The starting design is a helical minibinder of 68 residues that lays its second and third helices against a HypC/HybG/HupF family hydrogenase formation chaperone from Mycobacterium sp. All structures and binding effects described here, however plausible, are computed rather than measured.

Target sequence: MCLGIPGQVVRMLDGYNDQVALVDVVGEHRKVNVGMLPEETFAPGDWVIIHMGFVVEKTDKAGAEEAMAGLKLMGSGGGEPEGIN

Starting binder sequence: SPDDDVEEVARLLDELVRAAREGEPDEFQDLVLEILQRLGPMSDPRSARIRRRTIAQIRELAREVLSQ

Modelled complex:
Amino acid sequence: MCLGIPGQVVRMLDGYNDQVALVDVVGEHRKVNVGMLPEETFAPGDWVIIHMGFVVEKTDKAGAEEAMAGLKLMGSGGGEPEGIN
Amino acid sequence: SPDDDVEEVARLLDELVRAAREGEPDEFQDLVLEILQRLGPMSDPRSARIRRRTIAQIRELAREVLSQ
């Protein structure tokens, strides 16, 4: 199963033909391609799910939190977290 | 120059196809960003067709990579 990485849009970037946004991913700003969702708009504060440098889904804060929880489970061996979710 | 950018985009697209087929996602990601950046200066009307086709090709290759 492939889990997406949650991020929060900072802004669209000039110079990439409207295909790239700057996205905050766990405290790091990264360039992320939004061209897979050509009918969507991306504004500061929007929540997204990222896979391999591409936005695959727009979501909300709750969806982003769910995705982060899933990644933490994988990072701790996919088992039961010890005191941290 | 415009001619150099067109030639380099074509070369980078060949490399992008290779990266997609060989399953090299970090290289694929870097190549996409470089291609898109070079397309930025190609804003004149002559370049519009090249830009549109290139973006569509990137999208199709990305679909293949993400489905693997």
């Amino acid at each position: 199963m492939c889990l997406g990485i949650p991020g929060q849009v900072v802004r669209m970037l000039d110079g990439y033909n409207d295909q790239v946004a700057l996205v905050d991913v766990v405290g790091e700003h990264r360039k992320v391609n939004v061209g897979m969702l050509p009918e969507e708009t991306f504004a500061p504060g929007d929540w997204v799910i990222i896979h391999m440098g591409f936005v695959v889904e727009k979501t909300d804060k709750a969806g982003a939190e769910e995705a982060m929880a899933g990644l933490k489970l994988m990072g701790s061996g996919g088992g039961e977290p010890e005191g941290i979710n | 120059s415009p001619d150099d950018d067109v030639e380099e985009v074509a070369r980078l697209l060949d490399e992008l196809v290779r990266a997609a087929r060989e399953g090299e996602p970090d290289e694929f990601q870097d190549l996409v960003l470089e291609i898109l950046q070079r397309l930025g200066p190609m804003s004149d009307p002559r370049s519009a067709r090249i830009r549109r086709r290139t973006i569509a090709q990137i999208r199709e290759l990305a679909r293949e990579v993400l489905s693997q």

On helix 2, binder P25, F28, Q29 and V32 cover the target stretch from M52 to F54. Further along, L33 meets target V20 and K31, L36 lies against target Y16 and Q19, and Q37 touches the same tyrosine. On helix 3, binder R51 hydrogen-bonds to target N17, I55 rests on target Q19, and R59 hydrogen-bonds to the backbone of target G35. Binder A62, R63, V65 and L66 share a largely nonpolar patch formed by target M36, H51, M52 and F54. Each mutant is made from the working design, the best binder so far, and compared with it.

With F28M+V32L+G40H, the modelled interface deteriorates sharply, and the binder can no longer be placed reliably. Binder F28 and V32 originally rest on target F54, while G40 only grazes target G15 and N17. Reshaping two partners of one aromatic ring may spoil the fit, although the histidine could also contribute.

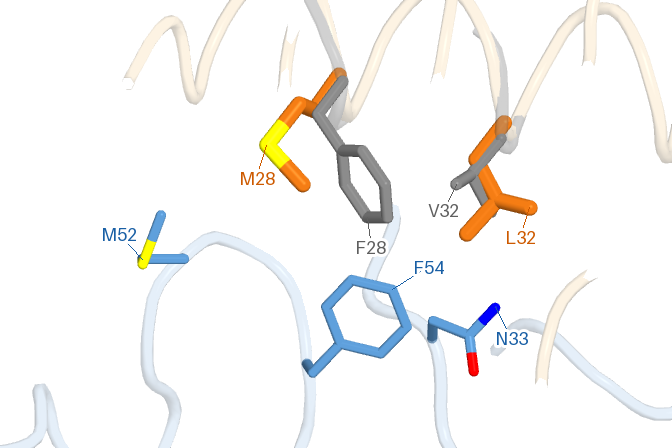
V32L and F28M, laid onto the earlier pose, are shown near target N33, M52 and F54, with old side chains in gray, new ones in orange and target residues in blue. These views use one predicted model apiece and draw its polar contacts as dashes; the text counts only contacts that most of the models share.

The mutant A62D+R63K+L66M is predicted to bind worse. It sits differently, with D62 touching target M36 and hydrogen-bonding to target H51, where alanine had met target F54. Binder K63 has no lasting contact, and M66 keeps only target H51. The new hydrogen bond apparently does not make up for the lost nonpolar packing.

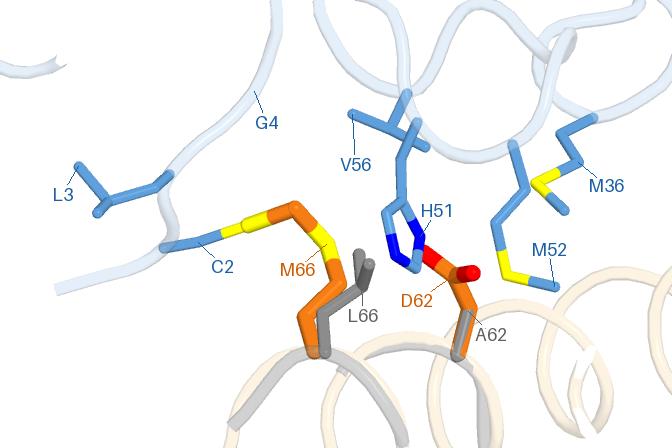
L66M and A62D are shown near target M36, H51, M52 and V56, with the old binder laid onto the new pose.

F28I+L33Q+I55L brings a large predicted loss. The original side chains contact target F54, the V20 and K31 pair, and Q19, respectively, so three parts of the interface change together. Losing an aromatic ring and putting a polar group beside a valine are both plausible costs, but the mutant has no dependable pose in which to check them.

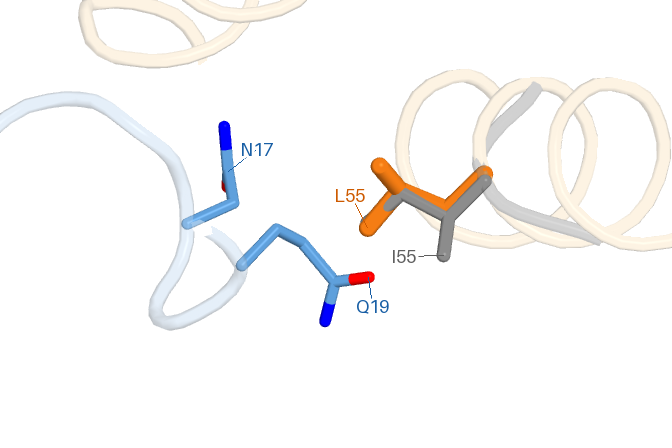
I55L is shown beside target N17 and Q19, with the mutant laid onto the earlier pose.

For Q29L+L36M+A62Y, the modelled interaction gets much weaker. In the working design, Q29 lies on target M52 and G53, L36 on target Y16 and Q19, and A62 on target F54. Tyrosine may be too large for the alanine's space, though the mutant's placement is uncertain and no substitution can be singled out.

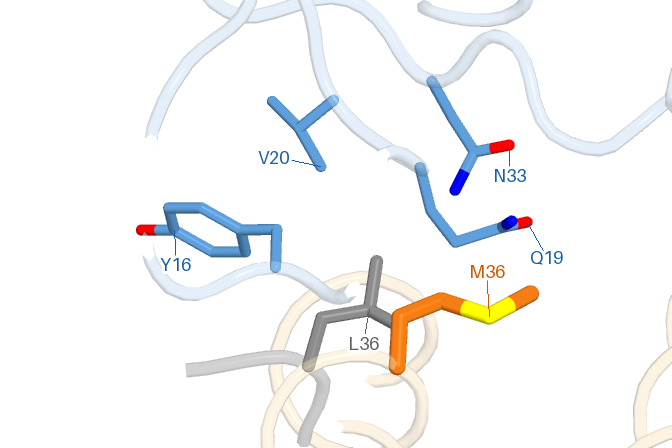
L36M is shown among target Y16, Q19, V20 and N33.

Combining L33W+Q37I+R63L makes the modelled interface far worse, leaving no trustworthy bound arrangement. Tryptophan adds considerable bulk where leucine met target V20 and K31, and the other substitutions replace polar side chains beside target Y16 and M36. Extra hydrophobic surface does not seem sufficient in itself, even next to nonpolar partners.

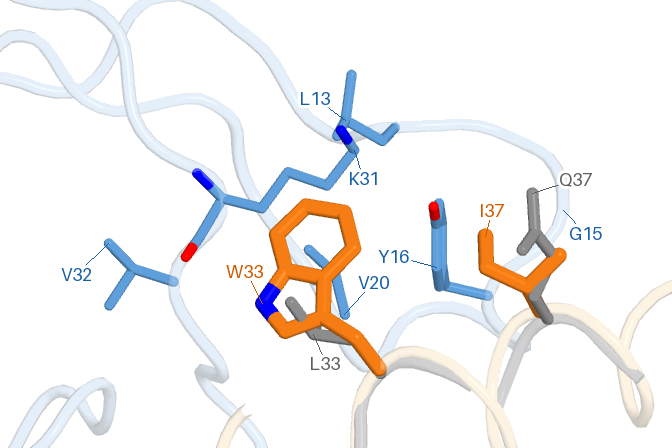
L33W and Q37I, laid onto the earlier pose, appear with target Y16, V20 and K31.

L39I+R51F+R63K gives a predicted loss. Binder position 39 still only brushes target N17, and K63 preserves the contact with target M36. The clearest difference is at binder position 51, where phenylalanine rests against target N17 but cannot supply arginine's hydrogen bond, which may account for the decline.

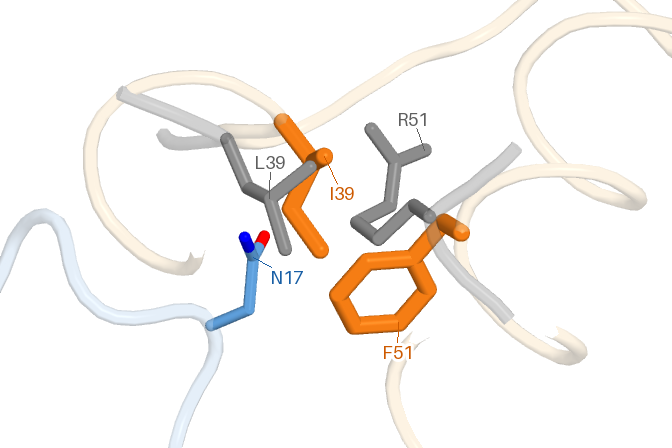
R51F and L39I are shown with target N17.

The modelled interaction weakens with P25E+F28R+Q37H. Binder E25 and H37 retain the contacts with target M52 and Y16, and A62 gains one with target M36. Binder R28, however, leaves target F54 to touch target M52 and hydrogen-bond to its backbone. Giving up the contact between two aromatic rings is a likely cost.

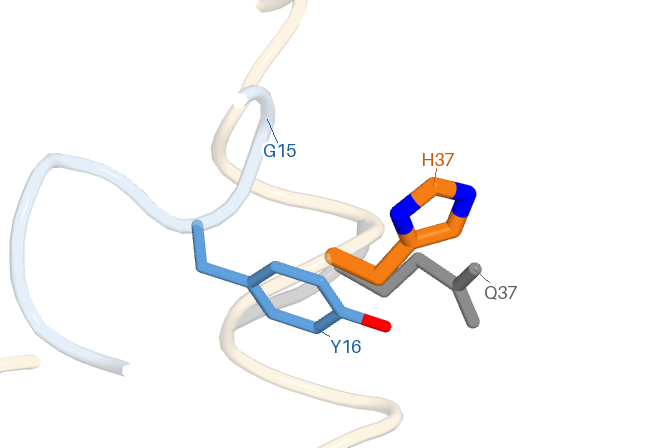
Q37H is shown next to target G15 and Y16.

The single substitution R63Q leaves predicted binding essentially unchanged. Glutamine lies against target M36 as arginine does, suggesting that this contact does not depend on a positive charge. The working design keeps R63.

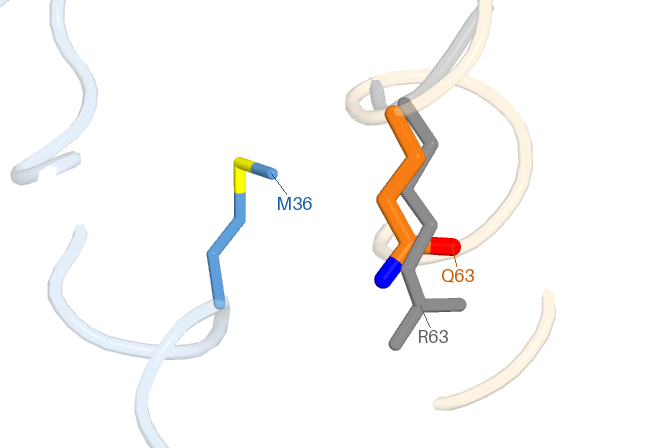
R63Q is shown beside target M36.

Q37L+G40Y+A62V is predicted to bind worse. Binder L37 stays on target Y16, Y40 settles against target G15, and V62 reaches both target M36 and F54. Elsewhere, binder Q29 trades target G53 for F54, and L33 loses target K31. These mixed changes offer no clear explanation for the loss.

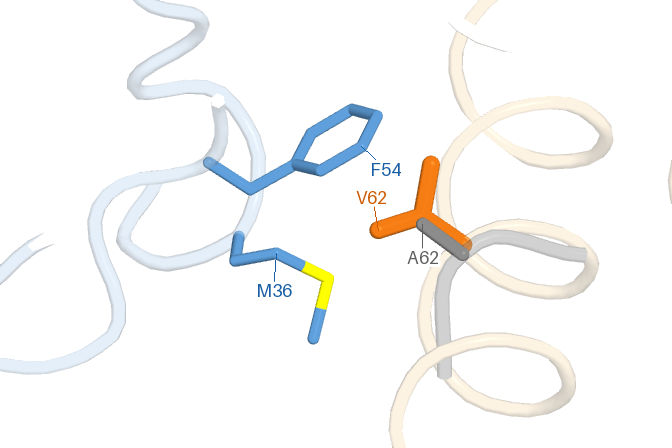
A62V is shown with target M36 and F54.

With F28L+L39N+I55S, the predicted loss is large, and no reliable pose emerges. Leucine removes the ring facing target F54, serine shortens the side chain on target Q19, and asparagine makes a marginal contact site near target N17 polar. The combined reduction in nonpolar surface may be responsible.

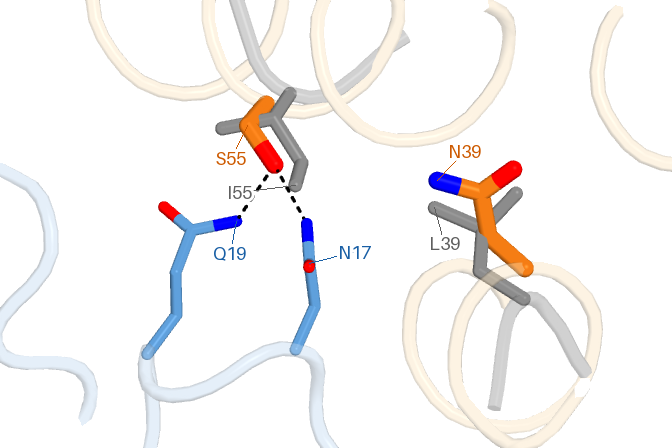
I55S and L39N appear alongside target N17 and Q19.

With G40D alone, the modelled interface improves. Glycine only skims the target loop at G15 and N17, whereas aspartate makes a definite contact with target G15. A short side chain may fill a gap at this edge, and replacing glycine may also steady the helix. The earlier histidine and tyrosine came with other substitutions, so they cannot establish a size limit. G40D enters the working design.

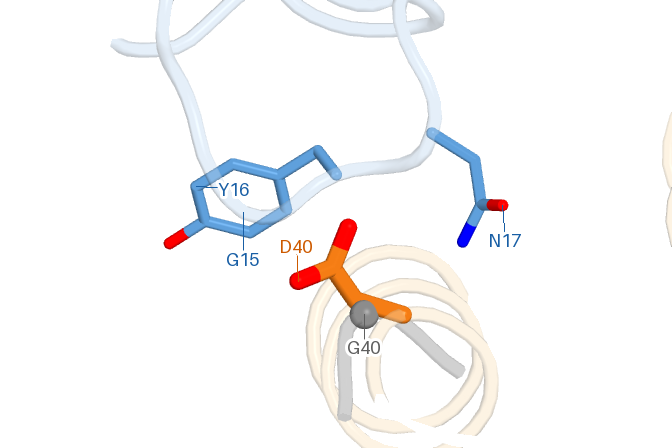
G40D is shown beside target G15, Y16 and N17.

On this background, V32M+L36I+R51H is predicted to bind far worse. In the working design, V32 touches target F54, R51 touches target N17, and L36 lies on target Y16 and Q19 while making a backbone hydrogen bond with target N17. Isoleucine branches closer to the backbone and could disturb that fit, but the mutant's pose is too uncertain to assign a cause.

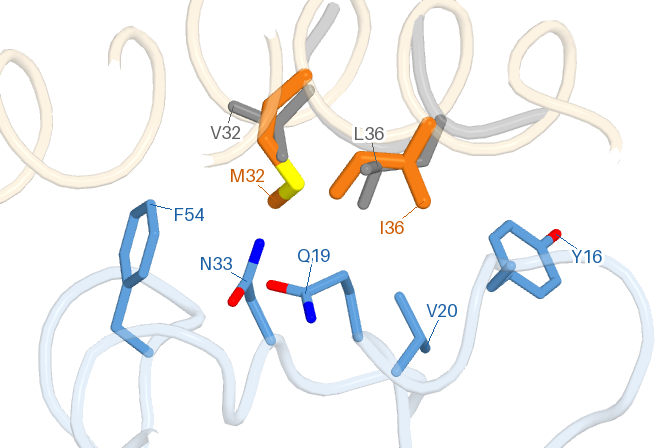
L36I and V32M are shown with target Y16, Q19, V20, N33 and F54.

I55D+A56E+A62V produces a predicted gain. Binder D55 hydrogen-bonds to target Q19 where isoleucine merely lay against target N17 and Q19, and a carboxylate plausibly suits this amide-rich loop. Binder V62 spans target M36 and F54, while E56 has no persistent partner. Binder L39 and D40 also close onto target N17, with D40 hydrogen-bonding to its backbone, although Q29, L33 and L66 lose target G53, K31 and M36, respectively. Since A62V also appeared in a losing mutant, its wider contact does not guarantee a gain. All three substitutions are carried forward.

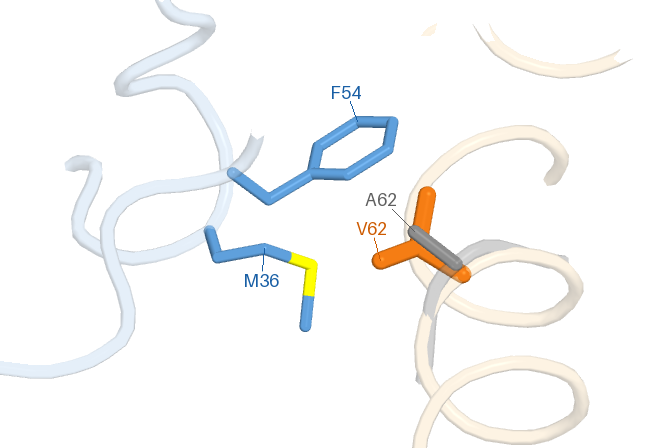
A62V appears next to target M36 and F54.

V62K makes the modelled interaction much weaker, and the binder loses its well-defined placement. Valine sits against the nonpolar side chains of target M36 and F54, where a long, charged lysine probably finds neither room nor a compensating partner. Here the loss can be traced to a single position, and valine stays.

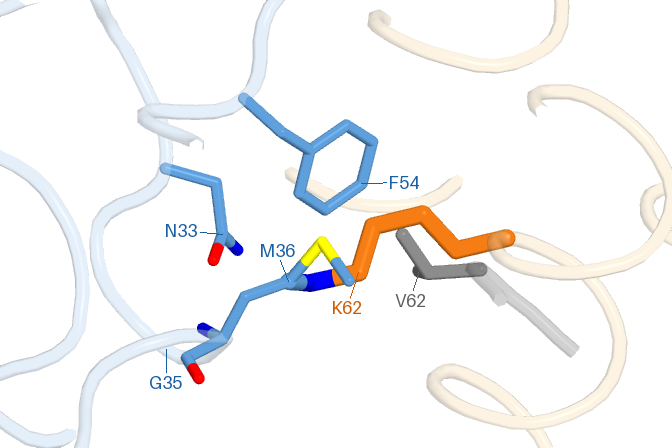
V62K is shown among target N33, G35, M36 and F54.

For L33F+I50F+L66M, the modelled interaction gets stronger. Binder F33 keeps target Y16 and V20 and recovers K31. Binder M66 keeps target H51 and exchanges M52 for the strand residues F54 and V56. Binder F50 makes no consistent target contact, while P25 and V32 lose theirs. Broader packing at positions 33 and 66 may explain the gain, though methionine reached only target H51 in the earlier, differently posed mutant, so its value probably depends on context. All three join the working design.

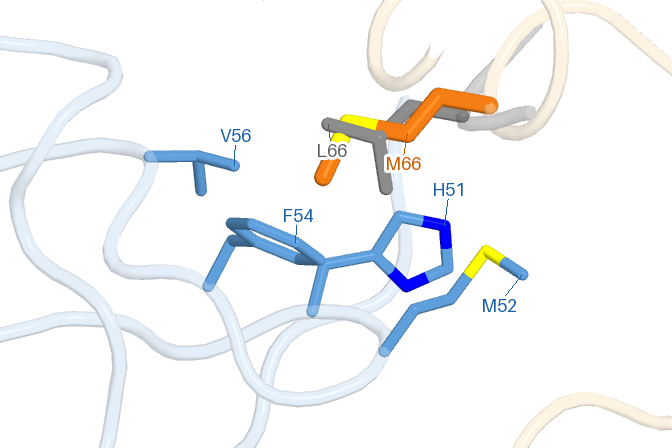
L66M is shown with target H51, M52, F54 and V56.

With D5Q+E8G+Q37K, the modelled interface deteriorates severely, and no convincing pose remains. Of the replaced residues, only Q37 steadily touches the target, at Y16. Lysine could disrupt that contact, or glycine could destabilize helix 1 and act through the fold. The contacts cannot distinguish these explanations.

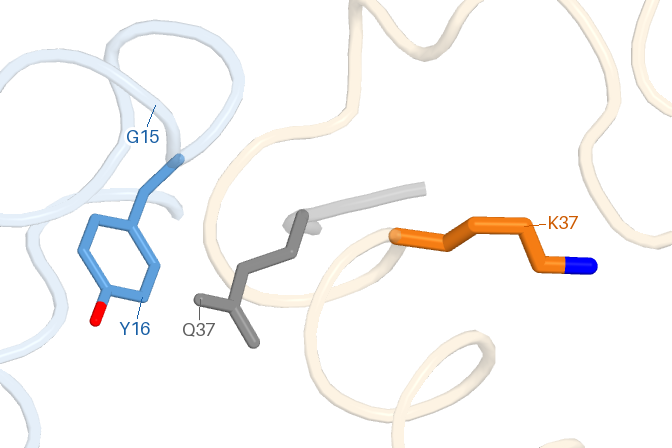
Q37K is shown near target G15 and Y16, with the mutant laid onto the earlier pose.

The best design overall carries L33F+G40D+I50F+I55D+A56E+A62V+L66M. It is predicted to bind far better than the starting design, and its interface is modelled with confidence.

Final binder sequence: SPDDDVEEVARLLDELVRAAREGEPDEFQDLVFEILQRLDPMSDPRSARFRRRTDEQIRELVREVMSQ

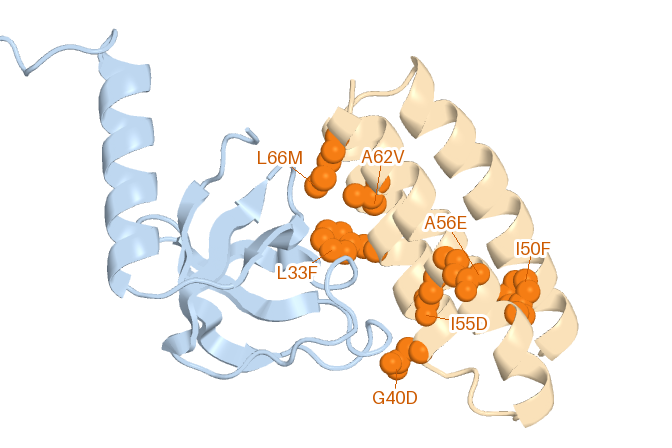
The whole final complex is shown with the target in pale blue, the binder in pale orange and the side chains that differ from the start as orange spheres.

The predictions favor a binder that pairs fitted nonpolar packing with short polar side chains. Around target F54, they favor an aromatic ring at binder position 28, a compact hydrophobic residue at 62 and a flexible methionine at 66, with Q29 hydrogen-bonding to the backbone of target M52. Binder R59 and V65 complete this patch on target M36 and M52. Around target Y16, the favored binder residues are F33, L36 and Q37, with L39 beside target N17 and aspartates at 40 and 55 hydrogen-bonding to the target's N17 backbone and Q19.

Most of these preferences are inferred from grouped substitutions, and only the benefit of D40, the tolerance of Q63 and the cost of K62 are seen in isolation. The predictions argue most clearly against lysine at binder position 62. More tentatively, they discourage other charged or bulky residues there, removing the ring at 28, and replacing L36 or Q37.